The target is a GST N-terminal domain-containing protein from Gammaproteobacteria.

Target sequence: MKVIRKLLGAIILFLDKVFTPSSINRSTEEQEVVDNATKNLKLYQFKSCPFCVKVRRQIKRLNLNIEIVEVKPGTSSETDLINLGGKRKVPCLRITKENSDKWLYESNDIIKYLEKEYF

Starting binder, the first template: SPSPEEITQRIIDIADRLANLFGGEKGKKLDSTSEEPDESVMIAADFLAIKEFLEEVRDRLRQ

A model of the two together, with the target as the first chain:
Amino acid sequence: MKVIRKLLGAIILFLDKVFTPSSINRSTEEQEVVDNATKNLKLYQFKSCPFCVKVRRQIKRLNLNIEIVEVKPGTSSETDLINLGGKRKVPCLRITKENSDKWLYESNDIIKYLEKEYF
Amino acid sequence: SPSPEEITQRIIDIADRLANLFGGEKGKKLDSTSEEPDESVMIAADFLAIKEFLEEVRDRLRQ
Repeated sequence: MKVIRKLLGAIILFLDKVFTPSSINRSTEEQEVVDNATKNLKLYQFKSCPFCVKVRRQIKRLNLNIEIVEVKPGTSSETDLINLGGKRKVPCLRITKENSDKWLYESNDIIKYLEKEYF
Repeated sequence: SPSPEEITQRIIDIADRLANLFGGEKGKKLDSTSEEPDESVMIAADFLAIKEFLEEVRDRLRQ
């Protein structure tokens, strides 16, 4: 069963690479505003997770620059996700502002949030 | 001989059947990886992701 998951994960990553989604275009000035706004976002993920791939494709469609954090056992990425976010689940979008630190789970909710804020 | 669109549609149909075989409705409901989904359900989610990819490719071919 793990071998099947590895094979399917490799296929998904191949399809994602070959069939890159079309991105929206912004003026240089509009893109700078978006890039400054997205500096406070981090996407916690596993590279081959199909739900994480869906979110990364939305990031590409919206032409966003968001920090990608690969969750690794025994690192701050895992402990922050568990202890600050509350669940060891990916994908999770961390939204850090001056007086708040929000952790948005579930790929569909993340996709809707990004579309609402940046489309 | 079949067109690229027809080939893509055949692969979509196969991925859908395999997703149903491995996980059915449970795989369709997942939005995240964690906390012990059945490995068969995760395989179904992988096939559903491949299906969705290929549906996007198919739609581009129809243009």

All structures and binding effects described here are computed, and none has been measured.

## Mutant 1: S32Y/I43M

In the binder's loop, Ser32 touches target Lys89, while Ile43 on helix 3 meets target Met1, Ile4 and Arg5. With S32Y/I43M, predicted affinity falls. Met43 keeps the same partners, but Tyr32 turns to target Phe51. Binder Asp31 loses its hydrogen bonds to target Ser107, and binder Thr33 leaves target Phe46, suggesting that the bulky ring displaces the loop.

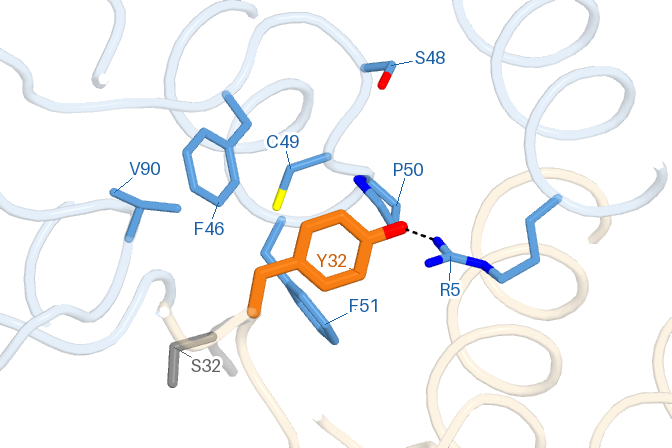
S32Y near target Phe46 and Phe51, with the old side chain gray, the new one orange and target residues blue. In every panel, a dashed line is a polar contact in that particular model; a bond that most other predictions lack is treated as absent in the text.

## Mutant 2: T33E/S40L

Loop residue Thr33 touches target Phe46 and pairs its backbone with that of Val90. Ser40, on helix 3, grazes target Met1. The predicted effect of T33E/S40L is positive, and this mutant becomes the template. Glu33 keeps the old contacts, reaches target Cys49 and forms a salt bridge with Arg5, while Leu40 rests against Met1. Either charge pairing or added nonpolar contact could be responsible.

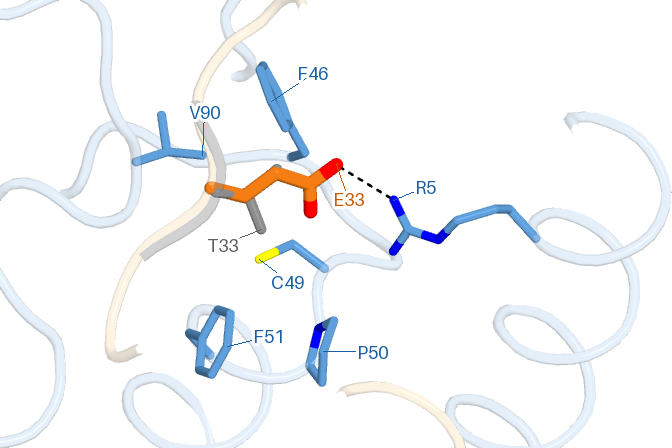
T33E among target Arg5, Phe46, Cys49 and Val90.

## Mutant 3: L30K/D31E

In the loop, Leu30 lies against target Phe51, and Asp31 hydrogen-bonds to target Ser107 and Asn108, close to the like-charged Glu106. L30K/D31E leaves predicted affinity about level. Lys30 still meets the ring, probably through its hydrocarbon stem, and Glu31 retains the hydrogen bonds. Neither edit is kept.

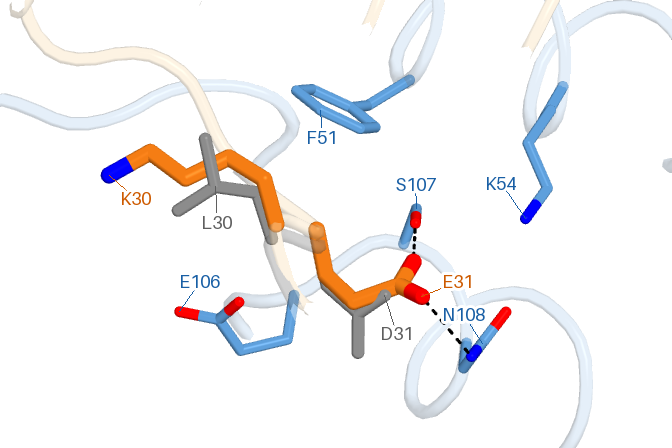
L30K/D31E beside target Phe51, Glu106, Ser107 and Asn108.

## Mutant 4: L30I

L30I replaces the same leucine, next to target Phe51, with its isomer. The predicted effect is neutral, and Leu30 stays. Ile30 also touches Phe51, so this contact seems indifferent to where the side chain branches.

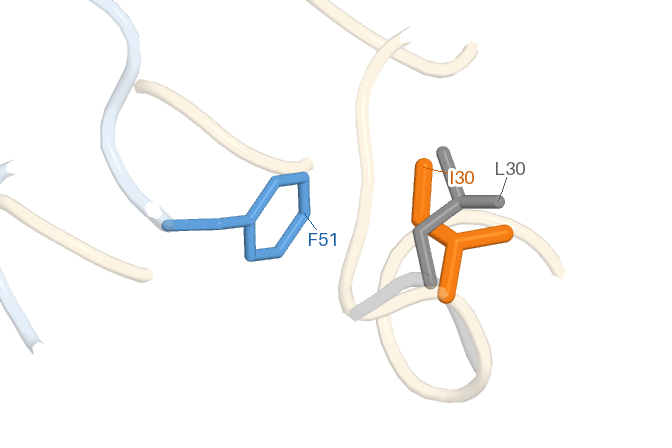
L30I next to target Phe51.

## Mutant 5: F53M

Phe53, on helix 3, contacts target Leu15, Asp16, Val53 and Arg57. F53M brings a predicted gain and joins the template. Met53 trades target Val53 for Ile12. Elsewhere, binder Ala49 reaches target Pro50, and binder Arg60 hydrogen-bonds to the backbone of target Thr20. A flexible side chain may let the helix settle better than the rigid ring does.

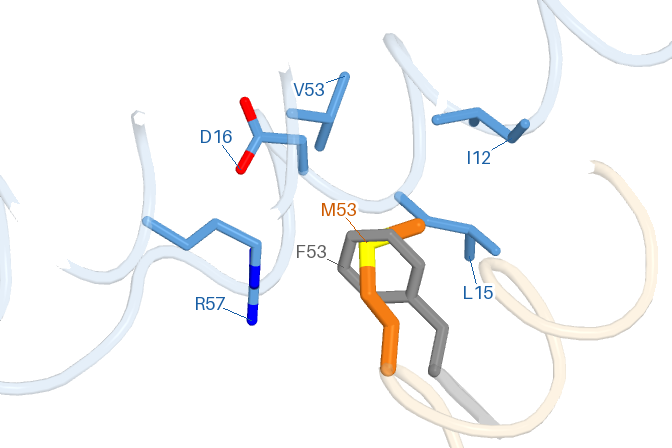
F53M among target Ile12, Leu15, Asp16, Val53 and Arg57.

## Mutant 6: V57W

One turn along the helix, Val57 touches target Phe19. Predicted affinity is much the same with V57W, which is not retained. Trp57 and binder Leu54 both meet Phe19, and binder Arg60 is no longer near the positive charge of target Arg57. These changes look helpful, so the contacts do not explain the result.

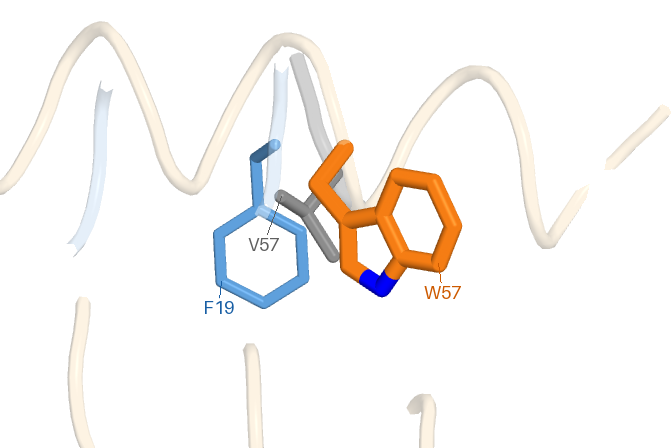
V57W beside target Phe19.

## Mutant 7: D31E/E33Y

Binder Asp31 sits near target Glu106, and binder Glu33 pairs with target Arg5. D31E/E33Y gives a predicted loss. Tyr33 holds on to target Phe46 and Val90 but gives up Cys49 and the salt bridge, while Glu31 lies near two target acids, Glu106 and Asp109. A new bridge from binder Glu52 to target Lys54 does not compensate. Since mutant 3 tolerates D31E, E33Y is the likelier cause.

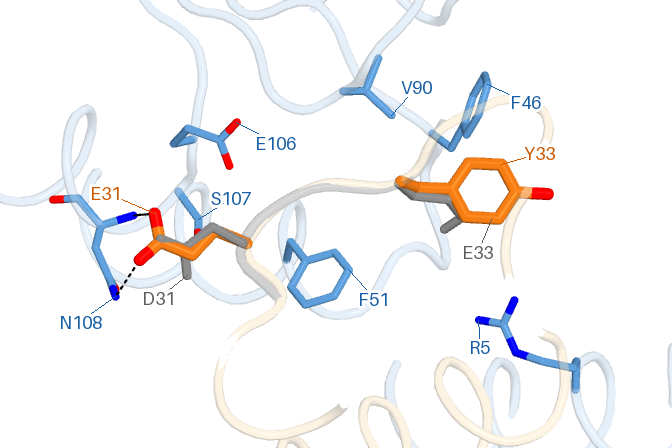
D31E/E33Y with target Arg5, Phe46, Val90 and Glu106.

## Mutant 8: D46Y

Asp46, midway along helix 3, forms a salt bridge with target Arg5 and touches Leu8 and Ile12. Predicted affinity is lower with D46Y. Tyr46 spreads onto target Gly9 and Pro50 but cannot pair charges. Arg5 now bridges to binder Glu39 and parts from binder Ile43. Broader contact apparently cannot replace a well-placed carboxylate.

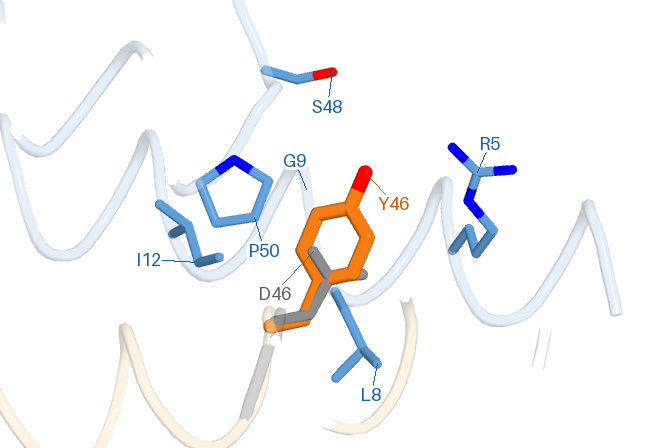
D46Y among target Arg5, Leu8, Gly9, Ile12 and Pro50.

## Mutant 9: M53E/V57M

Binder Met53 lies among target Ile12, Leu15, Asp16 and Arg57, and binder Val57 meets target Phe19. The predicted effect of M53E/V57M is negative. Both positions keep their partners, and Glu53 adds a hydrogen bond to the Asp16 backbone. Placing an acid beside two nonpolar residues and another acid is probably costly, although V57M may contribute.

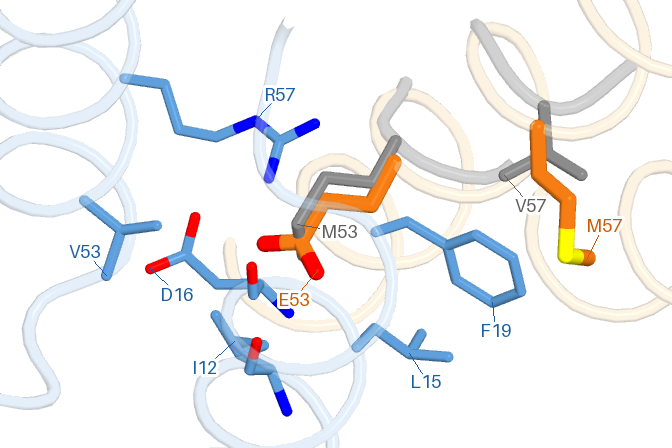
M53E/V57M with target Ile12, Leu15, Asp16, Phe19 and Arg57.

## Mutant 10: E35Q

Loop residue Glu35 forms a salt bridge with target Arg88 but also lies near the target's acidic Glu78. E35Q produces neither a predicted gain nor a loss, so Glu35 remains. Gln35 hydrogen-bonds to both residues and touches target Phe46. Removing the charge plausibly sacrifices about as much attraction as it relieves repulsion.

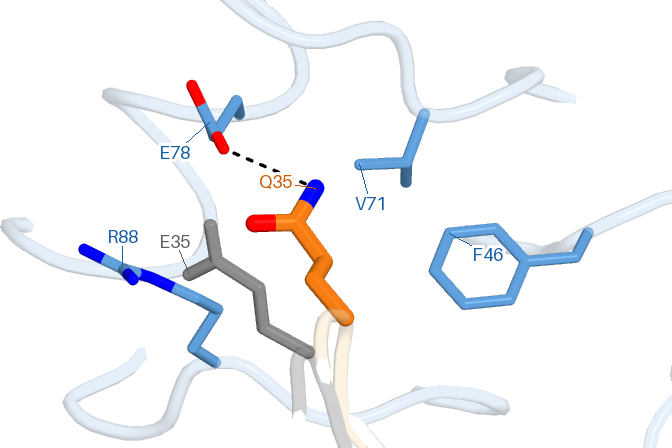
E35Q near target Phe46, Glu78 and Arg88.

## Mutant 11: L30F/I50K

Binder Leu30 touches target Phe51, while Ile50 on helix 3 sits against target Ile11, Ile12 and Leu15. With L30F/I50K, predicted affinity falls sharply. The binder cannot be placed reliably, so there are no new contacts to interpret. Burying lysine's charge in a nonpolar patch is the likely problem, but the larger ring at position 30 cannot be ruled out.

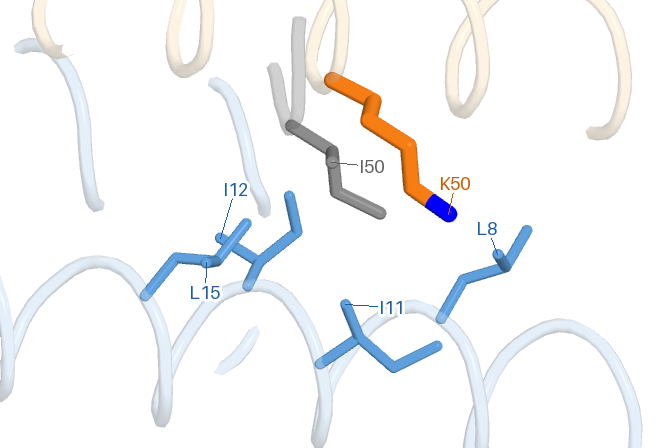
I50K with target Leu8, Ile11, Ile12 and Leu15.

## Mutant 12: L40A

L40A shortens the helix 3 leucine that rests on target Met1. Predicted affinity holds steady, and the template keeps Leu40. Ala40 has no lasting contact with the target, so the leucine appears dispensable. This points to T33E as the main source of the predicted gain in mutant 2.

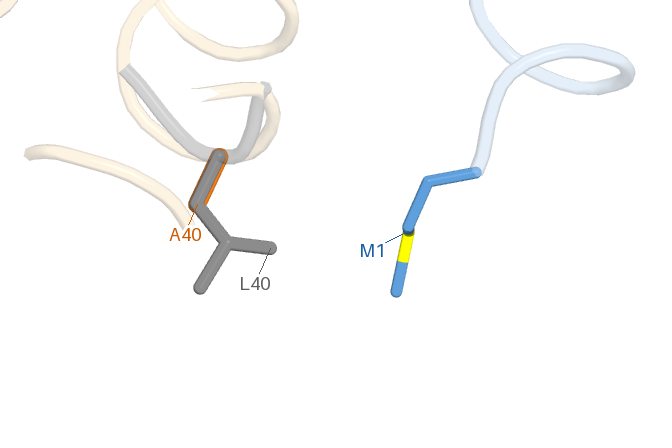
L40A beside target Met1.

## Mutant 13: D31G/F47L

Binder Asp31 adjoins target Glu106 and bonds to Ser107, and Phe47 on helix 3 touches target Leu8. D31G/F47L has no clear predicted effect and is set aside. Gly31 sheds the charge yet keeps the Ser107 hydrogen bonds, which need only its backbone. Leu47 still meets Leu8, now joined by binder Ile43. Both edits may be harmless, or their effects may cancel.

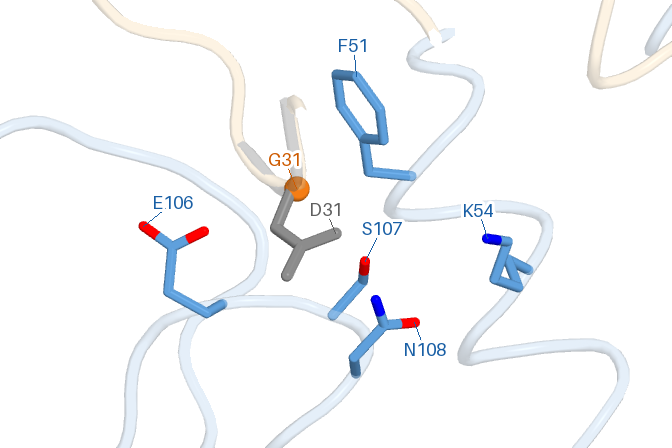
D31G near target Glu106, Ser107 and Asn108.

## Mutant 14: E39D/L40A

Early in helix 3, Glu39 and Leu40 both contact target Met1. Predicted affinity is essentially unchanged by E39D/L40A, and the template stands. Asp39 keeps Met1 and adds a salt bridge to target Lys2, while Ala40 loses contact. As L40A alone is neutral, the new bridge seems worth little, perhaps because chain ends tend to be mobile.

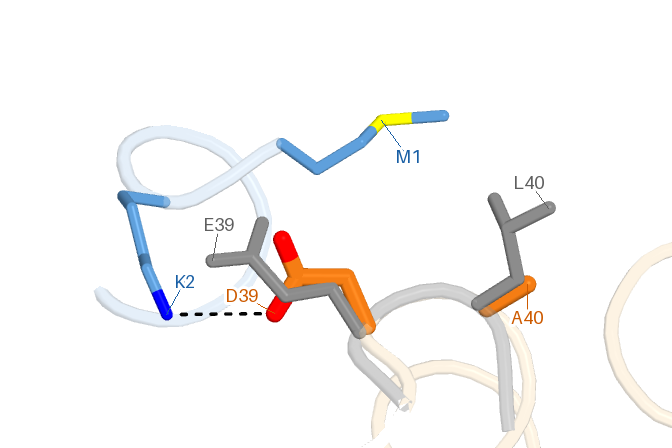
E39D/L40A beside target Met1 and Lys2.

## Mutant 15: E33I/I43V

Binder Glu33 bridges to target Arg5, and binder Ile43 touches target Met1, Ile4 and Arg5. A predicted loss follows from E33I/I43V. Val43 keeps those partners. Ile33 retains the backbone bond to target Val90 and adds Phe51, but the salt bridge is gone. The missing charge is again the probable cause, despite new contacts from binder Phe22 and Arg60 to target Met1 and Pro21, respectively.

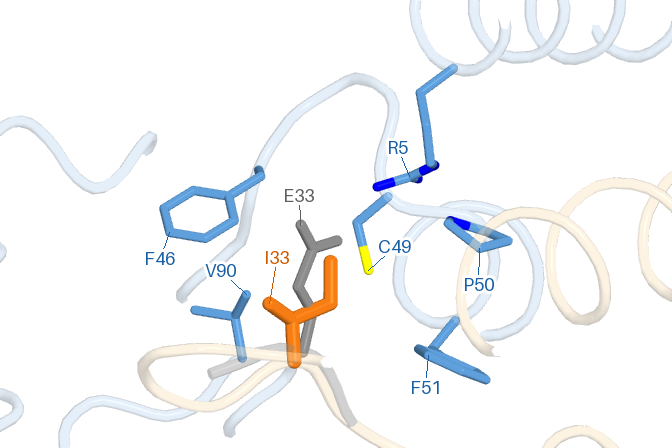
E33I among target Arg5, Phe46, Cys49 and Phe51.

## Mutant 16: G27A/D31G

Gly27, on helix 2, has no consistent target partner, while binder Asp31 sits against target Glu106. Predicted affinity rises with G27A/D31G, and both edits enter the template. Ala27 brushes target Phe51, and the Gly31 backbone hydrogen-bonds to Glu106 as well as Ser107. Exchanging repulsion for a hydrogen bond may help, and alanine may steady its helix. D31G brings no predicted gain alongside F47L, however, so the credit stays with the pair.

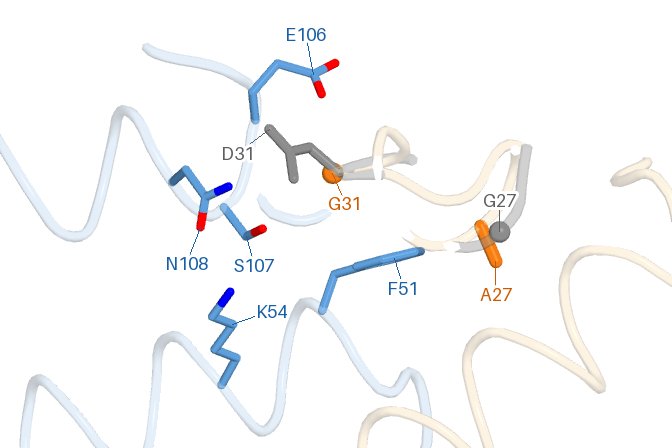
G27A/D31G with target Phe51, Glu106 and Ser107.

## Mutant 17: E33Y/A49M

Binder Glu33 pairs with target Arg5, and Ala49 on helix 3 touches target Ile12 and Pro50. E33Y/A49M has lower predicted affinity than the template. Met49 extends to target Val53 and Lys54, but Tyr33 loses Arg5 and Cys49, and binder Gly31 loses its bond to target Glu106. The result matches the other replacements of Glu33, though each comes with a second edit.

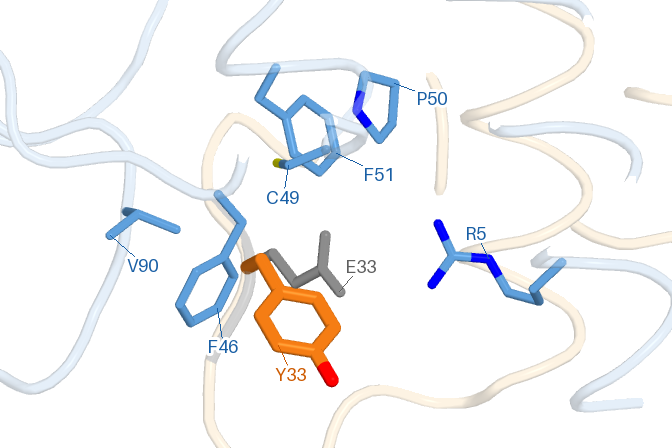
E33Y among target Arg5, Phe46, Cys49 and Val90.

## Mutant 18: S34T

Loop residue Ser34 makes only glancing contact with target Phe46, Arg88 and Lys89. The predicted effect of S34T is neutral, and it is not adopted. Thr34 leans on Lys89, but the extra methyl group seems to add little.

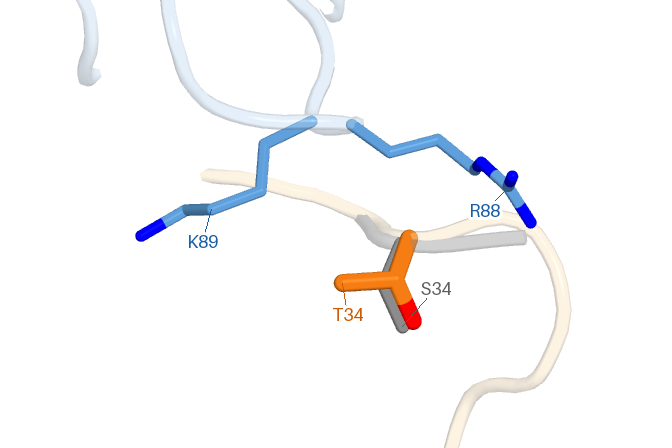
S34T near target Arg88 and Lys89.

## What the predictions favor

The best design is mutant 16, which carries G27A/D31G/T33E/S40L/F53M. Its predicted affinity is far higher than that of the starting binder, and its interface is modelled with confidence.

Final sequence: SPSPEEITQRIIDIADRLANLFGGEKAKKLGSESEEPDELVMIAADFLAIKEMLEEVRDRLRQ

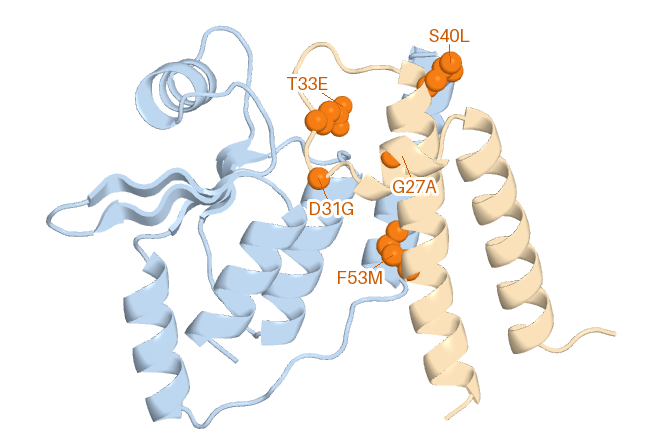
The whole final complex, with the target pale blue, the binder pale orange and side chains that differ from the start as orange spheres.

The predictions favor acidic side chains at binder positions 33 and 46, both paired with target Arg5. Every mutant that replaces Glu33 or Asp46 with an uncharged residue shows a predicted loss. The binder loop also holds target Val90 and Ser107 through backbone hydrogen bonds, and glycine at 31, together with alanine at 27, is preferred to an acid beside target Glu106.

Along helix 3, the predictions favor nonpolar residues facing target Ile11, Ile12 and Leu15: isoleucine at 50, and methionine over phenylalanine at 53. Charges at these two positions and a bulky ring at 32 look best avoided, although that evidence comes from paired edits. Binder positions 34, 35, 39, 40 and 57 tolerate the changes tried in neutral mutants, as does position 30 with isoleucine or lysine, but extra contacts at such sites bring no predicted gain.